# Shaping a minibinder for a colicin D immunity domain

A cysteine sits in the middle of this binding site, on a helix crowded with acidic side chains. The target is a colicin D immunity protein domain-containing protein from a Gammaproteobacteria bacterium, and the binder is a 71-residue miniprotein.

Target sequence: MITINLRESLIDLLRIIASVDEQLNYEKRVPIENVLDELICGWFDDLYNPNTTLFETAFNSQERRELDRFNYFFEKYVESIPDSPKLIDLQTSDEWKKIQSLANDTINKCGWDE

Starting binder: MRRRRRSGRRRKYRERLDKIVDEIIEEARKLSGGNEETLVLSIFSYIYRKFPNLPPLYHTRLLIRAVFKIQ

Modelled complex:
Amino acid sequence: MITINLRESLIDLLRIIASVDEQLNYEKRVPIENVLDELICGWFDDLYNPNTTLFETAFNSQERRELDRFNYFFEKYVESIPDSPKLIDLQTSDEWKKIQSLANDTINKCGWDE
Amino acid sequence: MRRRRRSGRRRKYRERLDKIVDEIIEEARKLSGGNEETLVLSIFSYIYRKFPNLPPLYHTRLLIRAVFKIQ
């Protein structure tokens, strides 16, 4: 039996987006060329699939509304950030700071702050 | 919708990740002996053996991509 843990994976991704320290740790542990590109691909291409049964099983209605809200603003704000920035430059970006704050708000509203 | 298509401007990175996933599928087919009924299990097993130190998040991303590709 193979279980895809979408719930924990998406929450973990959101925690990385919300935290400077988690982004630094992710850069050290994963063989990636760029943290922002990895987070964008992980969210938009891989894990955030709201119209799938897997997603609707993983998250309740309130959680899905909060994730949809985060997705809207993530997509909007990330558009202004240059491609493939160095992590230190990304972390000084006003748009990235807004995205980090929104991720943290989503975590808190859904009770995922542990 | 248009925002999701514009996310494709990271196309070079996605192509690299897709290449990694293609290699995973190819090796998993060898492990399953061409048996389509065990292919997904072989993909899962290969990912955990090849990338044992990566976060579970990364394993989930690779598995989802691979499963969609073998559909």

Every structure and binding outcome here is a computational prediction, and none has been measured. Each round mutates the binder and compares it with the parent sequence, the best design so far.

## Around the target's cysteine

Binder Arg3 grazes target Glu75, and Arg10 rests on target Ile40. Does changing arginine 3 to phenylalanine and arginine 10 to phenylalanine strengthen binding? Yes, predicted binding strengthens greatly, and this becomes the parent sequence. The binder shifts, with Phe3 covering target Phe44, Glu75 and Val78, and Phe10 covering Asp37, Ile40 and Cys41. The rings probably bury greasy surface better than arginine does, though their shares cannot be separated.

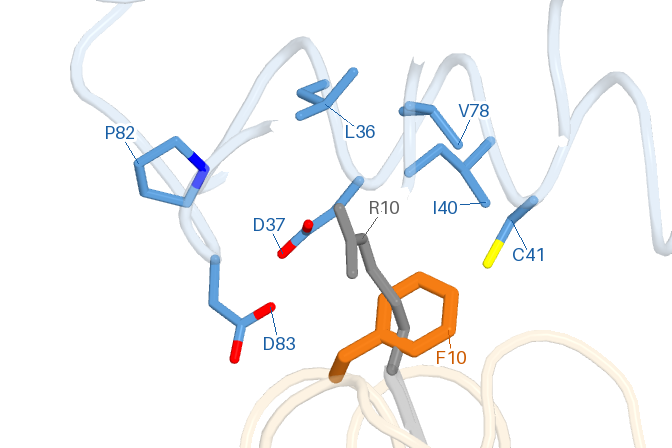
Arginine 10 to phenylalanine near target Asp37, Ile40 and Cys41, with the old side chain gray, the new one orange and target residues blue. Each close-up shows one of several predicted models, with close polar atoms joined by dashes; the description keeps to bonds found in a majority of the models.

## The third helix and its neighbors

Binder Arg2 has no steady partner, while Leu57 sits against target Ser9 and Leu13. Is binding lost with arginine 2 to serine and leucine 57 to lysine? Yes, predicted binding declines steeply. The complex cannot be modelled reliably, plausibly because lysine brings charge into a hydrophobic contact.

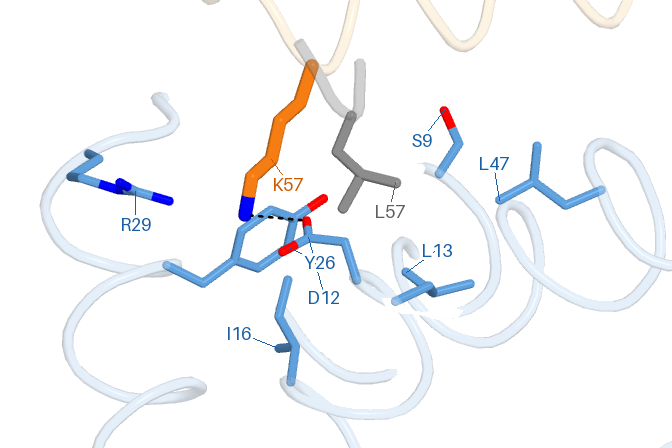
Leucine 57 to lysine, with target Ser9, Leu13 and Ile16.

Binder Ser7 touches target Asp83, and Leu63 meets target Ile2. What is the impact of serine 7 to glutamate and leucine 63 to arginine, plus arginine 2 to lysine? Negative, the prediction says. Lys2 and Glu7 find no partner, and Arg63 only skims target Thr3 and Ile4. Glutamate may be repelled by Asp83, and arginine seems ill suited to the isoleucines.

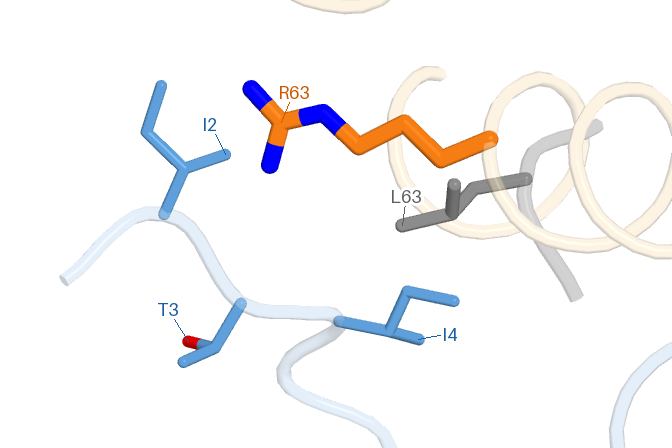
Leucine 63 to arginine, with target Ile2, Thr3 and Ile4.

Near Leu63, binder Phe68 lies on target Asn49, Thr52 and Leu54. If the binder carried leucine 63 to valine and phenylalanine 68 to methionine, would binding get stronger? No, it is predicted to weaken. Val63 trades target Ile2 for Ile4, and Met68 loses contact, suggesting less buried surface.

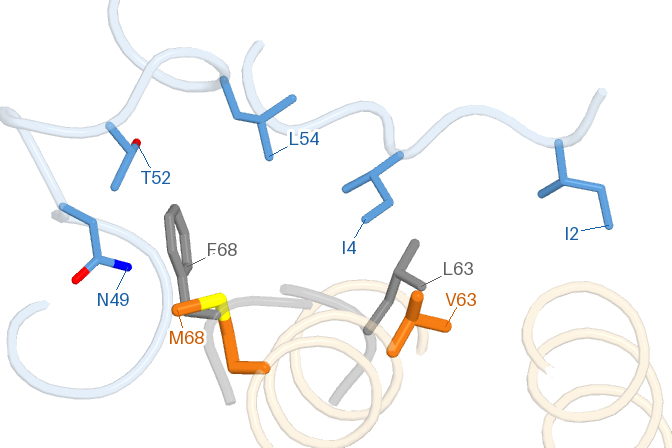
Leucine 63 to valine and phenylalanine 68 to methionine, with target Ile2, Ile4, Asn49, Thr52 and Leu54.

Binder Arg6 forms a salt bridge with target Asp83 and hydrogen bonds to the Val78 and Ile81 backbone, while Phe44 brushes target Asn5. Do arginine 6 to valine, phenylalanine 44 to leucine and leucine 57 to valine tighten the hold? No, modelled binding gets weaker. Val57 keeps leucine's partners and Leu44 has none. Val6 reaches target Phe44, perhaps too little to repay the lost polar bonds.

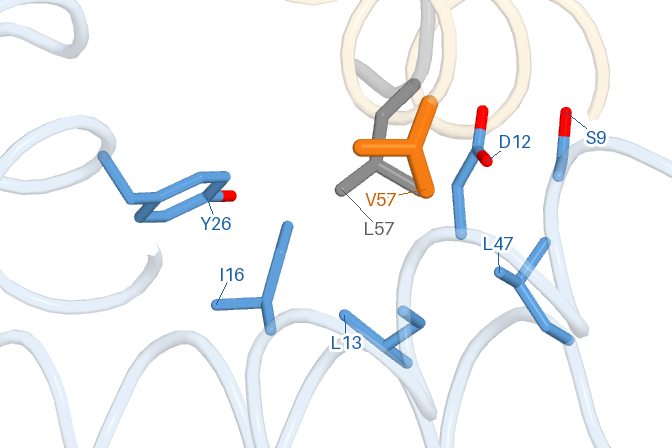
Leucine 57 to valine, with target Ser9, Leu13 and Tyr26.

Binder Arg5 just reaches target Asp83, and Phe68 still lies by target Leu54. Is binding lost with arginine 5 to lysine and phenylalanine 68 to glutamine? Yes, computed binding declines. Neither replacement holds a contact, and losing the ring's packing is a likely cost.

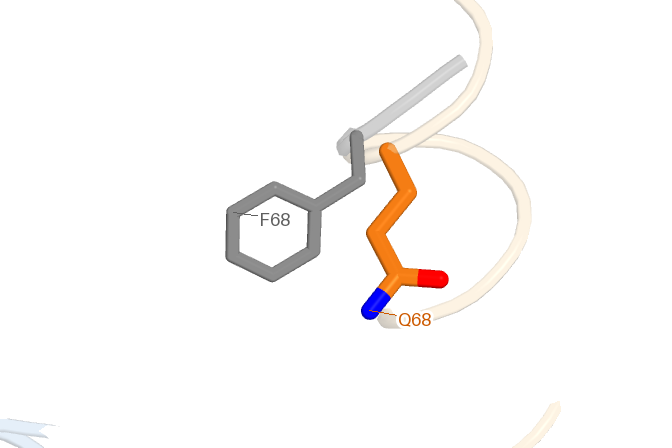
Phenylalanine 68 to glutamine, with the old binder overlaid on the new pose and no target residue close enough to draw.

## The first helix and the loops

Binder Arg9 pairs with target Glu33, and Phe10 covers target Cys41. How do arginine 9 to leucine and phenylalanine 10 to glycine affect binding? The predicted effect is strongly negative. Leu9 only grazes target Asp37 and Ser84, and Gly10 touches nothing. A salt bridge and a ring vanish together, and glycine may also loosen the helix.

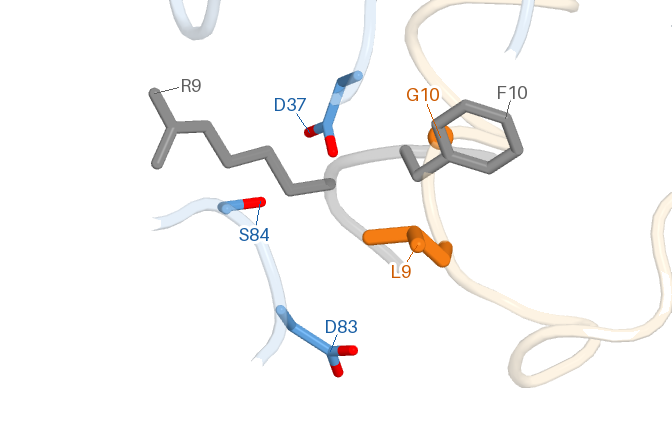
Arginine 9 to leucine and phenylalanine 10 to glycine near target Asp37, Asp83 and Ser84, with the old binder overlaid on the new pose.

Neither Arg2 nor Pro52 in the binder's loops has a steady target contact. Would arginine 2 to proline and proline 52 to alanine make binding stronger? No, it is expected to weaken. The replacements make no contacts either. Other interactions rearrange, but offer no clear explanation.

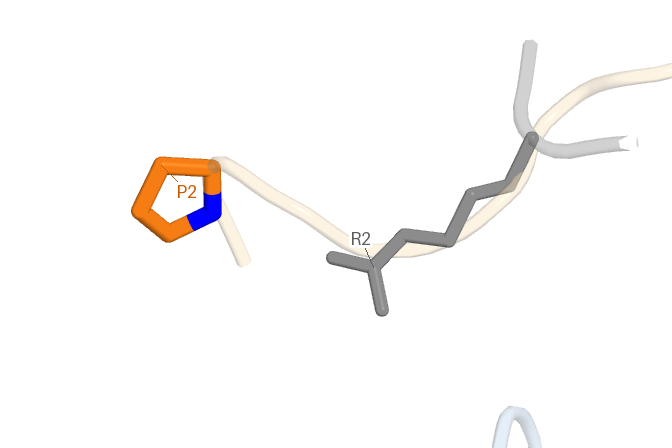
Arginine 2 to proline, with the old binder overlaid on the new pose and no target residue close enough to draw.

Binder Pro55 rests on target Val30, Phe10 on Cys41 and Phe68 on Leu54. Do phenylalanine 10 to isoleucine, proline 55 to glycine and phenylalanine 68 to tyrosine strengthen binding? No, predicted binding gets weaker. Ile10 misses Cys41 and Gly55 loses contact. Tyr68 gains a hydrogen bond to target Asn49 but leaves Leu54. The lost packing apparently outweighs that bond.

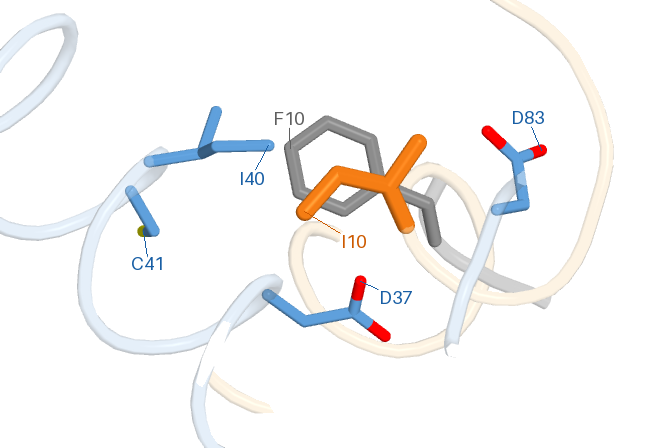
Phenylalanine 10 to isoleucine, with target Asp37, Ile40 and Cys41.

Binder Tyr13 lies over target Asp37, Glu38 and Cys41 and hydrogen bonds to Glu38. Phe3 covers the patch around target Phe44, and Pro56 skims target Ser9. Is binding lost with phenylalanine 3 to valine, tyrosine 13 to lysine and proline 56 to alanine? Yes, modelled binding declines. Val3 keeps only Phe44, Ala56 still skims Ser9, and Lys13 keeps only Asp37, now as a salt bridge. One charge pair seems a poor exchange for two rings.

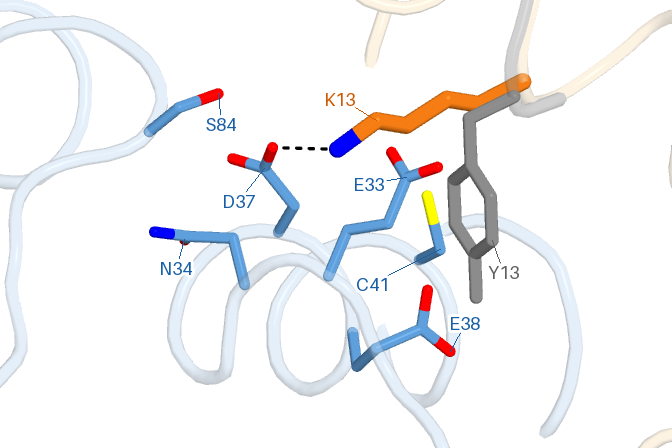
Tyrosine 13 to lysine, with target Asp37, Glu38 and Cys41.

## From the target's Asp83 to its Val30 loop

Binder Arg6 holds target Asp83 and nearby backbone, while Leu57 meets target Ser9 and Leu13. What is the impact of arginine 6 to histidine and leucine 57 to isoleucine? Strongly negative, by the prediction. Ile57 adds target Leu47, but His6 makes no steady contact. Histidine is shorter and mostly uncharged, which may explain the lost bonds.

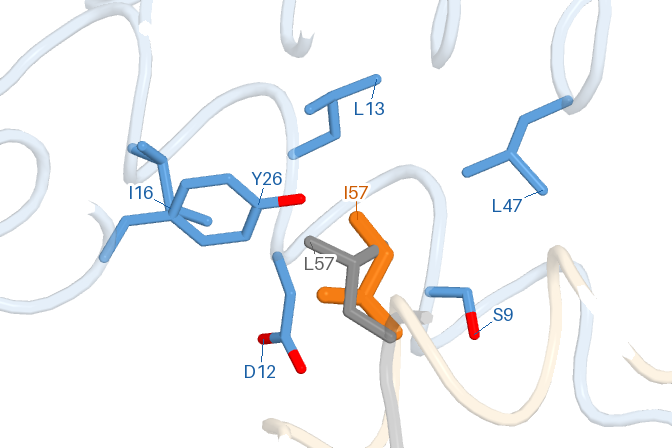
Leucine 57 to isoleucine, with target Ser9, Leu13 and Leu47.

Binder Tyr58 touches target Val30 and hydrogen bonds to Glu38, and Phe3 lies on target Phe44. Would phenylalanine 3 to glutamine and tyrosine 58 to tryptophan give stronger binding? No, it is predicted to weaken sharply. Gln3 loses contact, and Trp58 leans on Glu38 without the hydrogen bond or Val30. Lost hydrophobic packing at either site could be responsible.

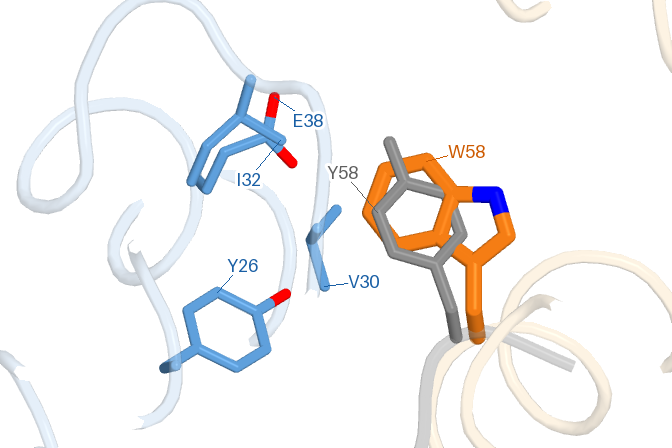
Tyrosine 58 to tryptophan, with target Tyr26, Val30 and Glu38.

Binder Ser32 has no target partner, and Leu54 touches target Pro31. Do serine 32 to alanine and leucine 54 to tyrosine strengthen the hold? Yes, predicted binding strengthens, giving a new parent sequence. Tyr54 spreads across target Val30, Pro31 and Ile32, although binder Tyr58 loses its hydrogen bond. The broad ring probably suits this hydrophobic loop, and Ala32, still without contacts, may steady its own helix.

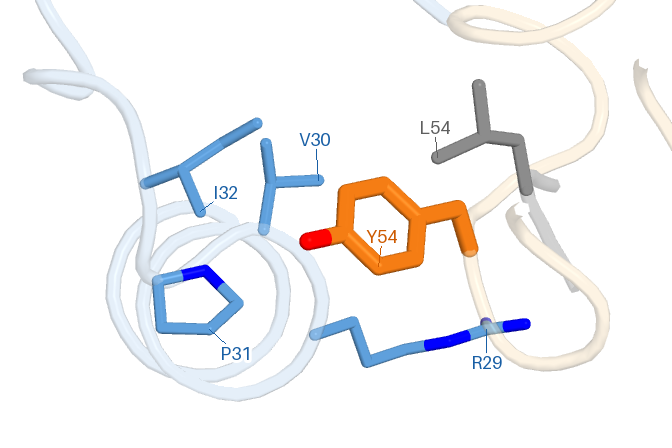
Leucine 54 to tyrosine, with target Val30, Pro31 and Ile32.

In this parent sequence, Arg9 binds target Asp83 and the Val78 and Ile81 backbone. Met1 is free, and Leu57 meets target Leu13. Is binding lost with methionine 1 to leucine, arginine 9 to leucine and leucine 57 to isoleucine? Yes, computed binding declines. Leu1 stays free, and Ile57 adds target Ile16, Tyr26 and Leu47. Leu9 only brushes Asp37 and Ser84, so losing arginine's polar bonds is the likely cost.

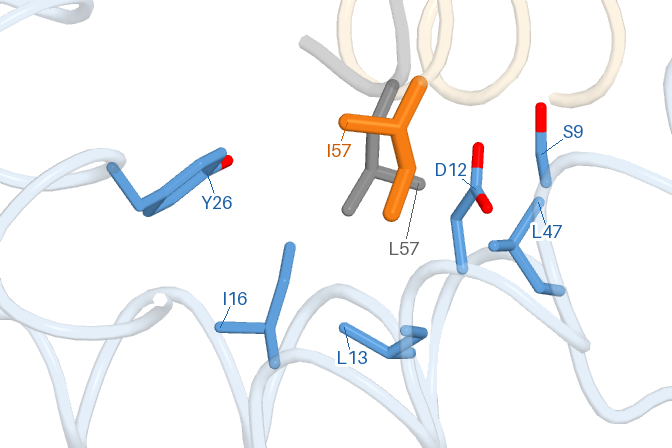
Leucine 57 to isoleucine, with target Leu13, Ile16, Tyr26 and Leu47.

## The target's Phe44 patch and N-terminus

Binder Arg6 now only grazes target Val78 and Glu79, Phe44 touches target Ile2, and Pro56 has no partner. How do arginine 6 to phenylalanine, phenylalanine 44 to glutamine and proline 56 to leucine affect binding? The predicted effect is positive, and all three enter the parent sequence. Phe6 settles among target Ile40, Phe44, Glu75, Val78 and Glu79, while binder Phe3 leaves Val78. Gln44 keeps Ile2, Leu56 reaches target Asn5 and Glu8, and binder Arg5 pairs with Glu75. Phe6 may fill a patch that valine and histidine could not, though its effect is not isolated.

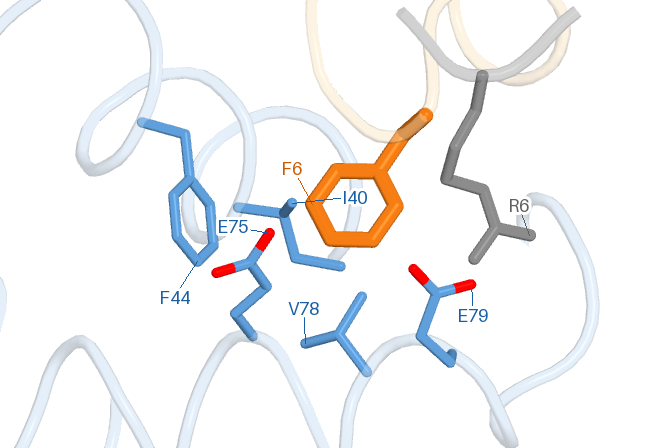
Arginine 6 to phenylalanine, with target Ile40, Phe44, Glu75, Val78 and Glu79.

Binder Arg16 forms a salt bridge with target Glu33, and Leu63 spans target Ile2 and Ile4. Would arginine 16 to valine and leucine 63 to valine make binding stronger? No, it is expected to weaken. Val16 loses the bridge and Val63 keeps only Ile4, suggesting that both sites need more reach.

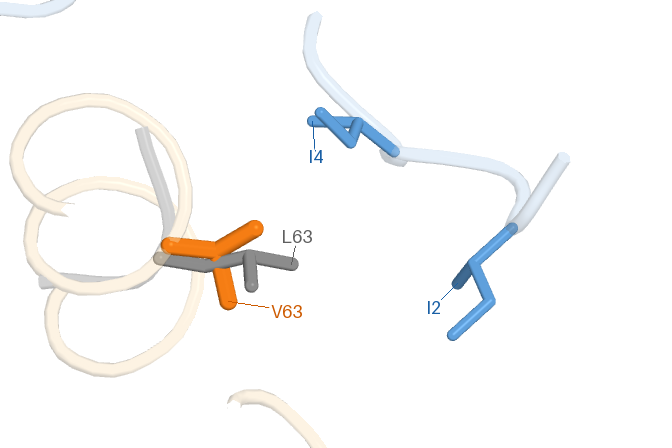
Leucine 63 to valine, with target Ile2 and Ile4.

Binder Pro55 nestles against target Tyr26, Arg29 and Val30, and Leu63 still spans the two isoleucines. Do proline 55 to leucine and leucine 63 to serine strengthen binding? No, modelled binding gets much weaker. Leu55 loses Val30 and Ser63 loses both partners. Serine is probably too small and polar here, and proline may help shape the loop.

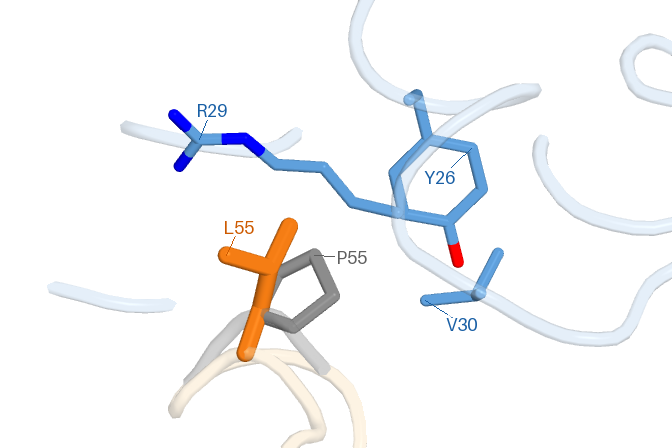
Proline 55 to leucine, with target Tyr26, Arg29 and Val30.

## What the target wants

The best design carries Phe3, Phe6, Phe10, Ala32, Gln44, Tyr54 and Leu56, and is predicted to bind far better than the starting binder, with a confidently modelled interface.

Final binder: MRFRRFSGRFRKYRERLDKIVDEIIEEARKLAGGNEETLVLSIQSYIYRKFPNYPLLYHTRLLIRAVFKIQ

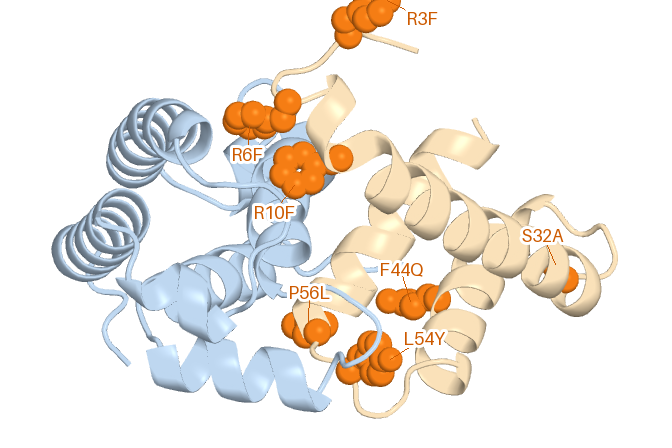
The final complex, with the target pale blue, the binder pale orange and side chains that differ from the start as orange spheres.

Every round combines mutations, so preferences at single positions remain inferences. The predictions favor aromatic rings on the target's hydrophobic patches: binder Phe6 on target Phe44 and Val78, Phe10 and Tyr13 around Cys41, and Tyr54 and Tyr58 at the Val30 loop. They also favor keeping binder Pro55 by that loop, Leu57 against target Leu13, and Leu63 across target Ile2 and Ile4.

Arginines appear to suit the acidic surface in between. Binder Arg5 pairs with target Glu75, Arg9 with Asp83, Arg16 with Glu33, and Arg14, Arg61 and Arg65 with the Glu38, Asp45 and Asp46 cluster.

The predictions argue against charge at binder positions 57 and 63, smaller side chains at 10 and 63, and hydrophobic replacements for Arg9 or Arg16. They favor a binder that covers each greasy patch fully while keeping its salt bridges.